# Reshaping a nanobody against an RxLR effector candidate

The surface this nanobody covered was mostly helical, with small and nonpolar side chains, a histidine and a few charged residues lying beside short loops. It belonged to an RxLR effector candidate protein from Peronosporaceae, and the sequence used may be just one domain.

Target: MYLAPGVDSPIQRNVQQAKSYLEKACDANFAPACHNLAVMYKKGDNGVPKDEAKYEEYCAKTKKLVEQAGGMSSIKST

Starting nanobody: QVQLVESGGGLVQAGGSLRLSCAASGYTSSLFFDGWYRQAPGKERELVAGIFIDDGRTYYADSVKGRFTISRDNAKNTVYLQMNSLKPEDTAVYYCAAMSYYSGNRFYWGQGTQVTVSS

The two are predicted to dock like this:
């Protein structure tokens, strides 16, 4: 008799909680969170599979956020 | 907290080269991005070049691509901007900038160094 592999293991739940917080912070335009998500998807660490598309998405968002933080806001919105 | 100190600015003839340095001190292990910004009179401050510390990705403005190279010496916590084929349009105050995981999308800034390119 053995325990079924659980999606609720404390280690995997902690990783998913950390990822969830980073996703919320990146959605709120916090550049370091977007950077951490990009790195996470590049490495495929702690039960998070590699995902090249998400890596590139979060890289692009991080770049935009750092550009904006150091310069005057652009009026070029659409 | 992080302190940034630039050096290497000055007056140079068009076509010449300069190398800017920016040494970081303090809580430098918290940094994830280093950049060089510039501001010419009457213009907005713009990102010229940037480097992400973890993976070494670089960014260049189109106006400097092929002429400027950003690099970082991680052991010295120092970022460099090699500026070649300088044009009068590159005349500006150049600022070193660093963003930490804890700075809330705000940069730490150096004092700025003047680069003047005469024709």
């Amino acid at each position: 008799m053995y325990l079924a592999p659980g999606v609720d293991s404390p280690i995997q739940r902690n990783v998913q909680q950390a990822k969830s917080y980073l996703e919320k912070a990146c959605d709120a335009n916090f550049a370091p969170a977007c950077h951490n998500l990009a790195v996470m998807y590049k490495k495929g660490d702690n039960g998070v599979p590699k995902d090249e598309a998400k890596y590139e998405e979060y890289c692009a968002k991080t770049k935009k956020l750092v550009e904006q933080a150091g310069g005057m806001s652009s009026i070029k919105s659409t | 907290q992080v302190q940034l100190v630039e050096s290497g600015g000055g007056l140079v003839q068009a076509g010449g080269s300069l190398r800017l340095s920016c040494a970081a001190s303090g809580y430098t292990s918290s940094l994830f991005f280093d950049g060089w910004y510039r501001q010419a009179p009457g213009k907005e401050r713009e990102l010229v070049a940037g480097i992400f510390i973890d993976d070494g990705r670089t960014y260049y403005a189109d106006s400097v691509k092929g002429r400027f190279t950003i690099s970082r010496d991680n052991a010295k916590n120092t970022v460099y901007l090699q500026m070649n084929s300088l044009k009068p349009e590159d005349t500006a105050v150049y600022y070193c900038a660093a963003m930490s995981y804890y700075s809330g999308n705000r940069f730490y800034w150096g004092q700025g160094t003047q680069v003047t390119v005469s024709s």

All structures and binding effects here were computed, with nothing measured in the lab. A script chose the changes, and each mutant was compared with its parent, the best design up to that point. Residues are numbered sequentially along each chain, without an antibody numbering scheme, and belong to the nanobody unless identified as the target's.

## F33I, D54E and Y59L

Combining F33I, D54E and Y59L gave a far poorer predicted binder. In the parent, F33 in CDR1 rested on target V66, while D54 and Y59 in CDR2 hydrogen-bonded to target H35 and E67, respectively. Leucine lacks tyrosine's hydroxyl, but the mutant could not be placed reliably, and no single change could be blamed.

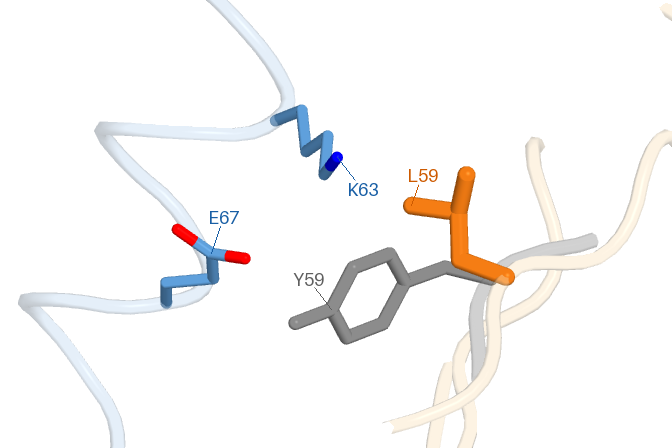
Y59L near target K63 and E67, overlaid on the parent's pose, with the old side chain gray, the new one orange and target residues blue. The close-ups each come from a single predicted structure, whose polar contacts are dashed; the text goes by what most predictions agree on, which may be fewer bonds.

## R57K, Y59W and F107T

The R57K, Y59W and F107T mutant was a poorer predicted binder. K57 traded contact with target C59 for a hydrogen bond to target Y55. W59 lay against target C59 and K63 but lost the bond to target E67. In CDR3, F107 had covered target A69 and G70, whereas T107 only grazed the alanine. Either loss may have contributed.

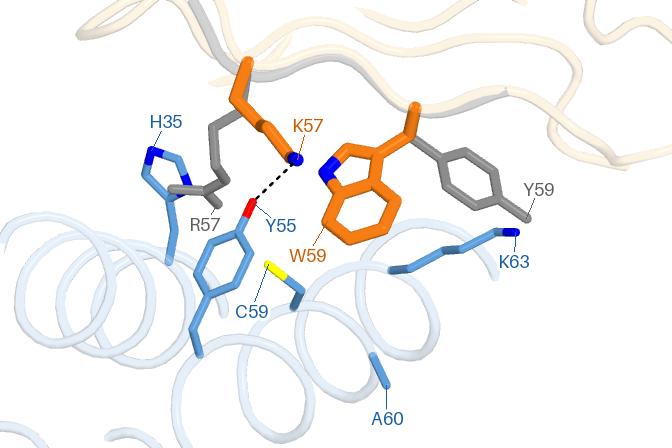
R57K and Y59W with target H35, Y55, C59 and K63.

## F33V, Y59W and S100I

Together, F33V, Y59W and S100I made a much poorer predicted binder, with no trustworthy pose. The changes removed the ring on target V66 and the hydroxyl bonded to target E67, and enlarged a CDR3 serine that had brushed target P32. Their effects could not be separated.

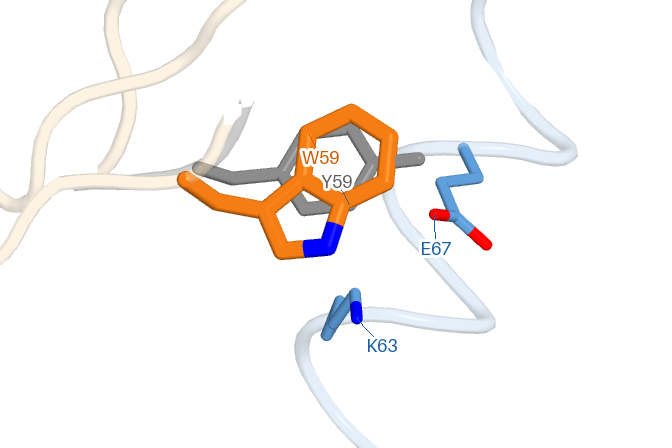
Y59W overlaid on the parent's pose beside target K63 and E67.

## F33L

F33L alone produced a far poorer predicted binder, whose position on the target was uncertain. Leucine is hydrophobic too, so the original contact with target V66 probably depended on phenylalanine's size or flat shape.

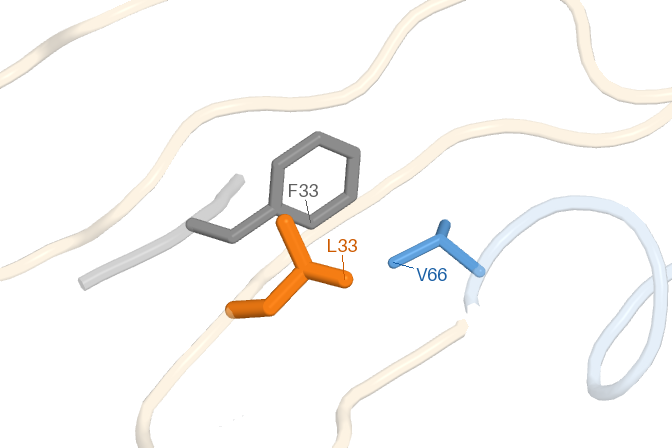
F33L beside target V66.

## Y101H

With Y101H, predicted binding was about unchanged, and the parent stayed. This CDR3 tyrosine had leaned on target N36, while histidine only skimmed target F30, P32 and N36. The original contact apparently contributed little.

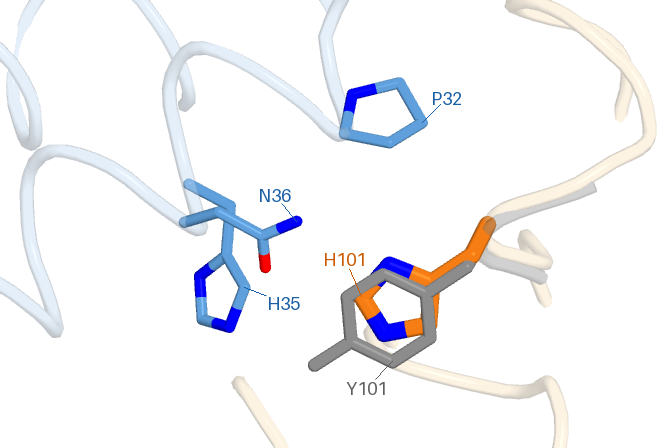
Y101H near target P32, H35 and N36.

## F33P

The F33P mutant was a much poorer predicted binder and had no dependable pose. Proline removed the ring that met target V66, and its constrained backbone may also have distorted CDR1.

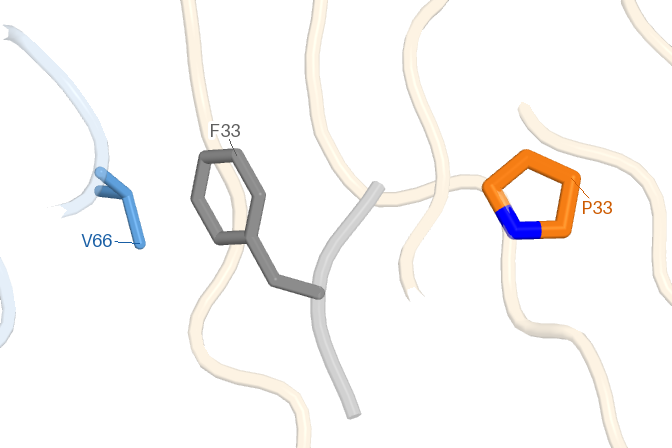
F33P overlaid on the parent's pose at target V66.

## D54L, R57W and M99Y

D54L, R57W and M99Y yielded a far poorer predicted binder. The original residues had touched target H35, C59 and V66, respectively. Losing aspartate's hydrogen bond or crowding the interface with rings could have hurt, but there was no reliable structure to distinguish these explanations.

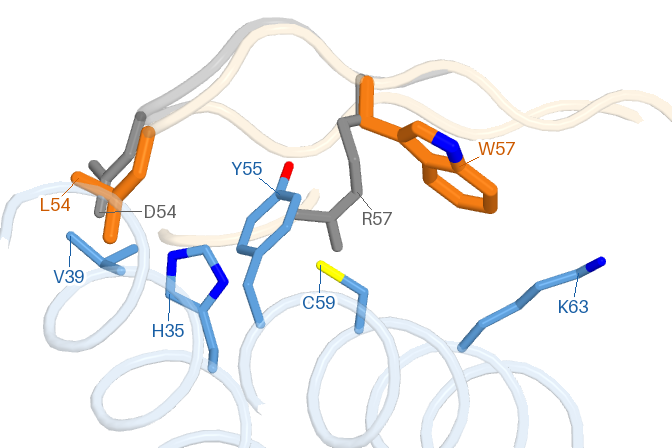
D54L and R57W overlaid on the parent's pose near target H35, Y55 and C59.

## N105I

Introducing N105I in CDR3 made the nanobody a far poorer predicted binder, with no settled placement. Asparagine had hydrogen-bonded to the backbone of target N29 and A31 and rested against target F30. Isoleucine's side chain cannot form such bonds, which may have anchored this parent's loop.

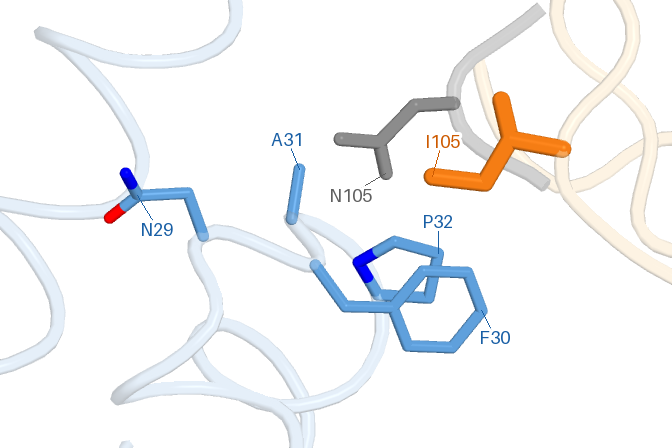
N105I beside target N29, F30, A31 and P32.

## F32I, S100G and F107V

F32I, S100G and F107V gave a comparable predicted binder and were not kept. In CDR1, F32 had touched target A31, P32 and H35, but I32 retained only the proline. G100 and V107 merely grazed target F30 and A69, respectively. The nanobody shifted, bringing Y37 onto target A69 and R57 onto target Y55, though also near the like charge of target K42. Gains and losses may have cancelled.

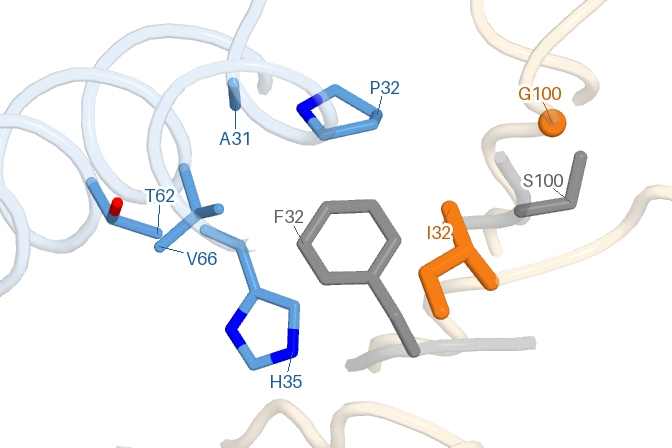
F32I and S100G with target A31, P32 and H35.

## F32I, D55G and Y101R

Pairing F32I with D55G and Y101R resulted in a much poorer predicted binder. It lacked the rings that had met target P32 and N36, along with an aspartate lightly touching target Y55. Glycine might have loosened CDR2, but without a credible pose the cause remained open.

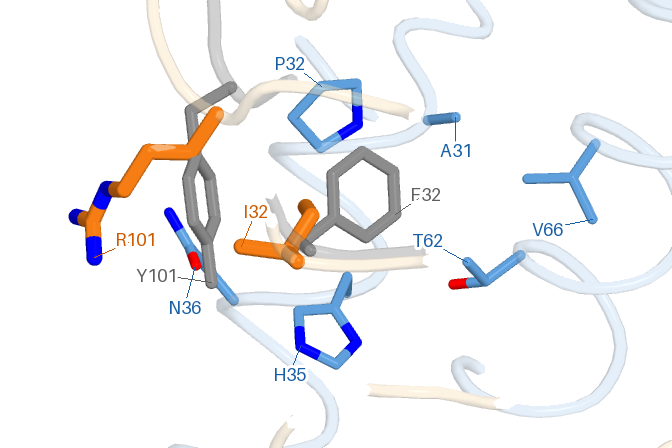
F32I and Y101R overlaid on the parent's pose near target P32, H35 and N36.

## N105T

N105T was a poorer predicted binder than its parent. Threonine barely reached target N29 and A69 and lost asparagine's bonds to the target backbone. Framework residues E44 and R45 also let go of target M72 and G70. Polarity alone seemed insufficient here without asparagine's reach and geometry.

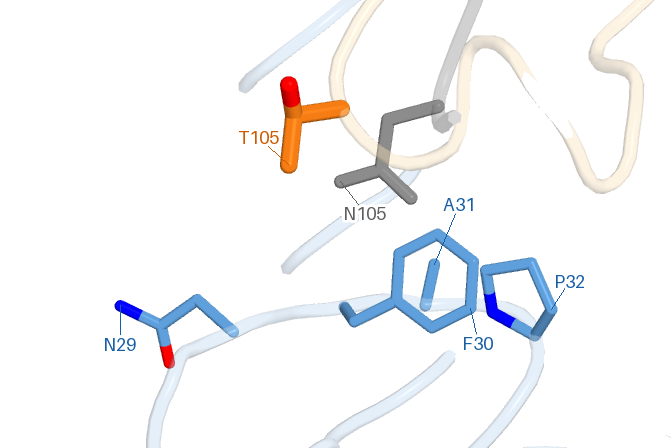
N105T beside target N29, F30, A31 and P32.

## F107I

F107I left predicted binding about level and was not carried forward. Isoleucine kept the contact with target A69 while giving up target G70, suggesting that this position did not need a ring.

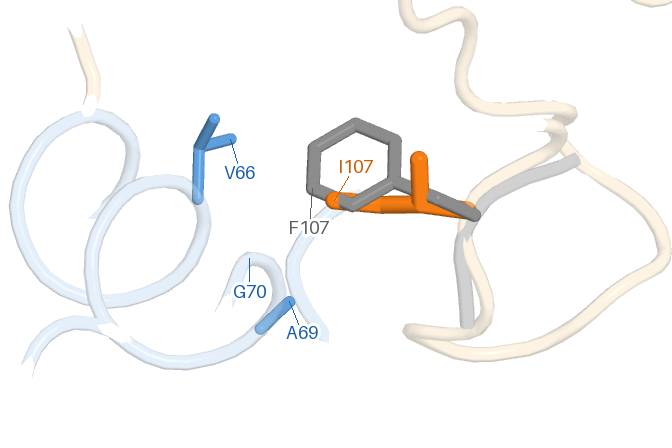
F107I near target V66, A69 and G70.

## F33I

By itself, F33I gave a far poorer predicted binder that could not be positioned with confidence. Like leucine, isoleucine apparently could not replace the ring on target V66. This change alone could have accounted for the first mutant's result.

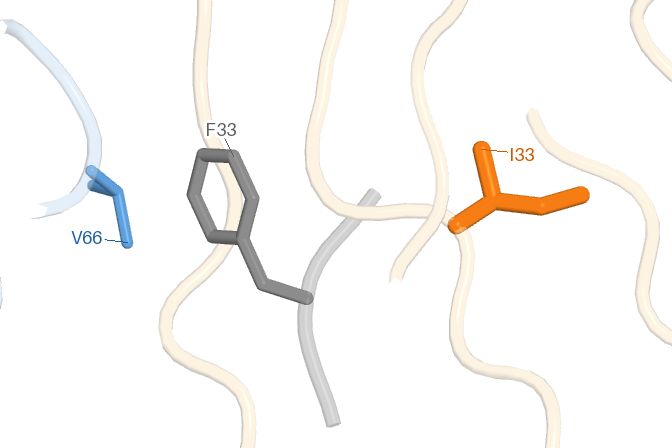
F33I overlaid on the parent's pose at target V66.

## F52Q

The CDR2 change F52Q led to a much poorer predicted binder with an unresolved pose. Phenylalanine had lain across target H35 and T62, and flexible, polar glutamine probably could not supply the same broad packing face.

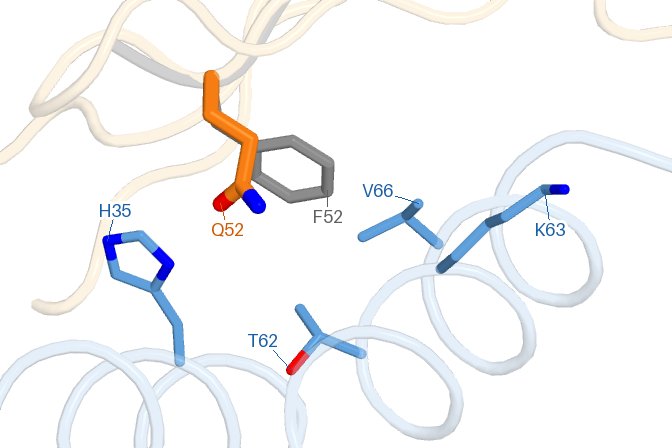
F52Q overlaid on the parent's pose near target H35, T62, K63 and V66.

## F33D

With F33D, the nanobody was a far poorer predicted binder, and no reliable complex emerged. Beyond losing the ring, placing a charge against nonpolar target V66 would likely carry a cost for shedding water.

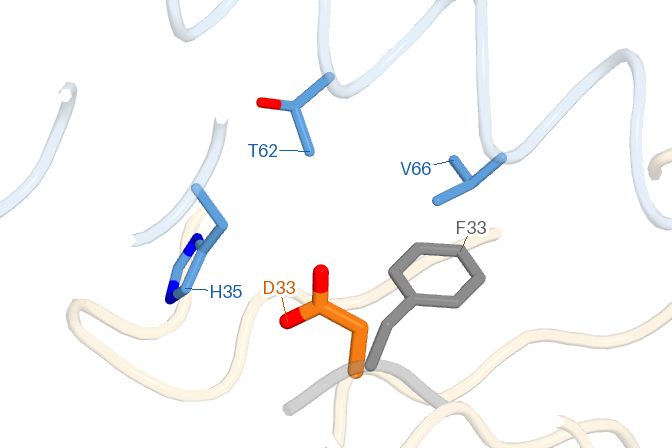
F33D overlaid on the parent's pose near target H35, T62 and V66.

## F52W

F52W made a poorer predicted binder. Tryptophan still met target H35 and T62 and added target K63, while R57 gained a hydrogen bond to target Y55. However, F32, E44 and N105 lost contact with target A31, M72 and F30, respectively. The larger ring may have disturbed the fit elsewhere.

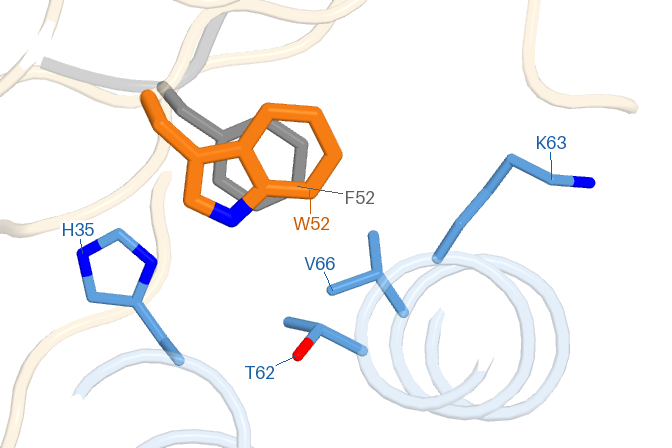
F52W with target H35, T62, K63 and V66.

## R57K, Y101F and F107R

R57K, Y101F and F107R produced a better predicted binder, which became the parent. In a shifted pose, K57 left target C59 to lie against target H35 and hydrogen-bond to target Y55. Residue 101 moved from target N36 to target P32.

R107 kept contact with target A69 and hydrogen-bonded to the backbone of target L65, V66 and Q68. Arginine suits the carbonyl oxygens near a helix end, offering donors that phenylalanine lacks. That was a plausible contribution, although none of these changes was tested alone.

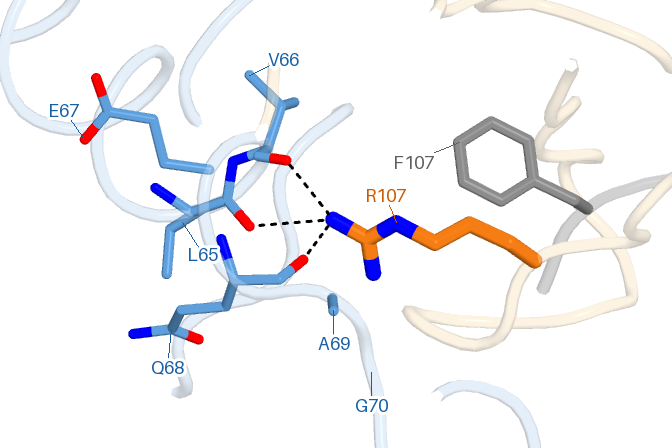
F107R beside target L65, V66, Q68 and A69.

## F32L

Adding F32L gave a better predicted binder, and it was kept. Leucine sat on target P32 just as phenylalanine had, so the local contact did not explain the gain. The nanobody shifted: M99 reached target A69, and R107 exchanged its backbone bond to target V66 for one to target A69. N105 lost its backbone bonds, which were apparently dispensable in this arrangement.

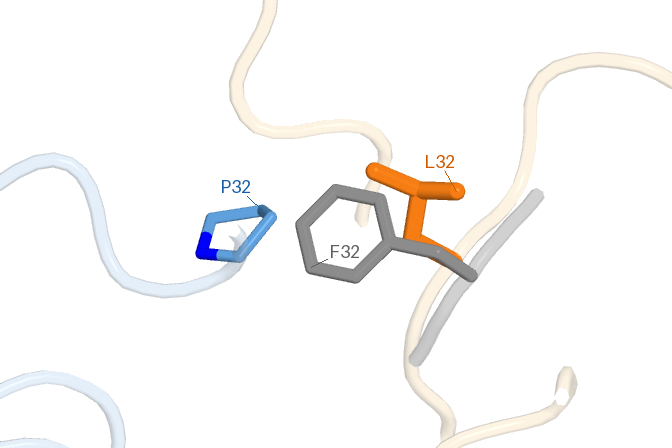
F32L beside target P32.

## L32Q, D34E and F101Y

The mutant carrying L32Q, D34E and F101Y was a better predicted binder and replaced its parent. Q32 gave up target P32, and residue 34 made no stable target contact before or after. The restored Y101 covered target F30, A31 and P32, as F101 had in the parent. Elsewhere, R45 settled against target G70 and Y102 against target P32, so the benefit may have been indirect. No individual change could be credited.

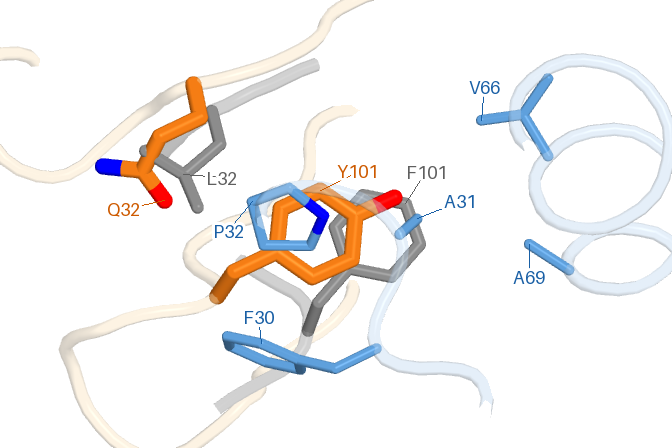
F101Y and L32Q with target F30, A31 and P32.

## F32Q, D34E, R57K and F107R in combination

That mutant was the best overall, a far better predicted binder than the starting nanobody, with a confidently modelled interface. Its net changes were F32Q, D34E, R57K and F107R.

Final nanobody: QVQLVESGGGLVQAGGSLRLSCAASGYTSSLQFEGWYRQAPGKERELVAGIFIDDGKTYYADSVKGRFTISRDNAKNTVYLQMNSLKPEDTAVYYCAAMSYYSGNRRYWGQGTQVTVSS

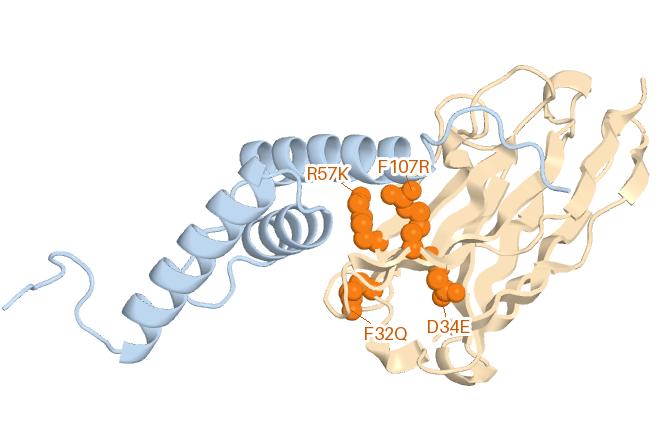
The final complex, with the target pale blue, the nanobody pale orange and side chains differing from the start as orange spheres.

## What this target wants from a binder

The predictions favored phenylalanine at 33 and 52, with F33 against target V66 and F52 across target H35, T62 and V66. Around these rings, the best design used hydrogen-bonding side chains: D54 to target H35, K57 to target Y55 and R107 to the backbone of target A69. Y59 lay along target C59, T62 and K63, while Y101 and Y102 covered the patch around target F30 and P32. The framework also took part, with Y37, R45 and W109 on target G70, L47 on target E67 and D62 forming a salt bridge with target K63, though these positions were never varied.

The predictions argued against aliphatic residues, proline or aspartate at 33, and against glutamine or the bulkier tryptophan at 52. In the starting pose, they also preferred asparagine at 105 to isoleucine or threonine. Positions 32, 101 and 107 were more accommodating, so the favored approach was to vary those while preserving F33 and F52.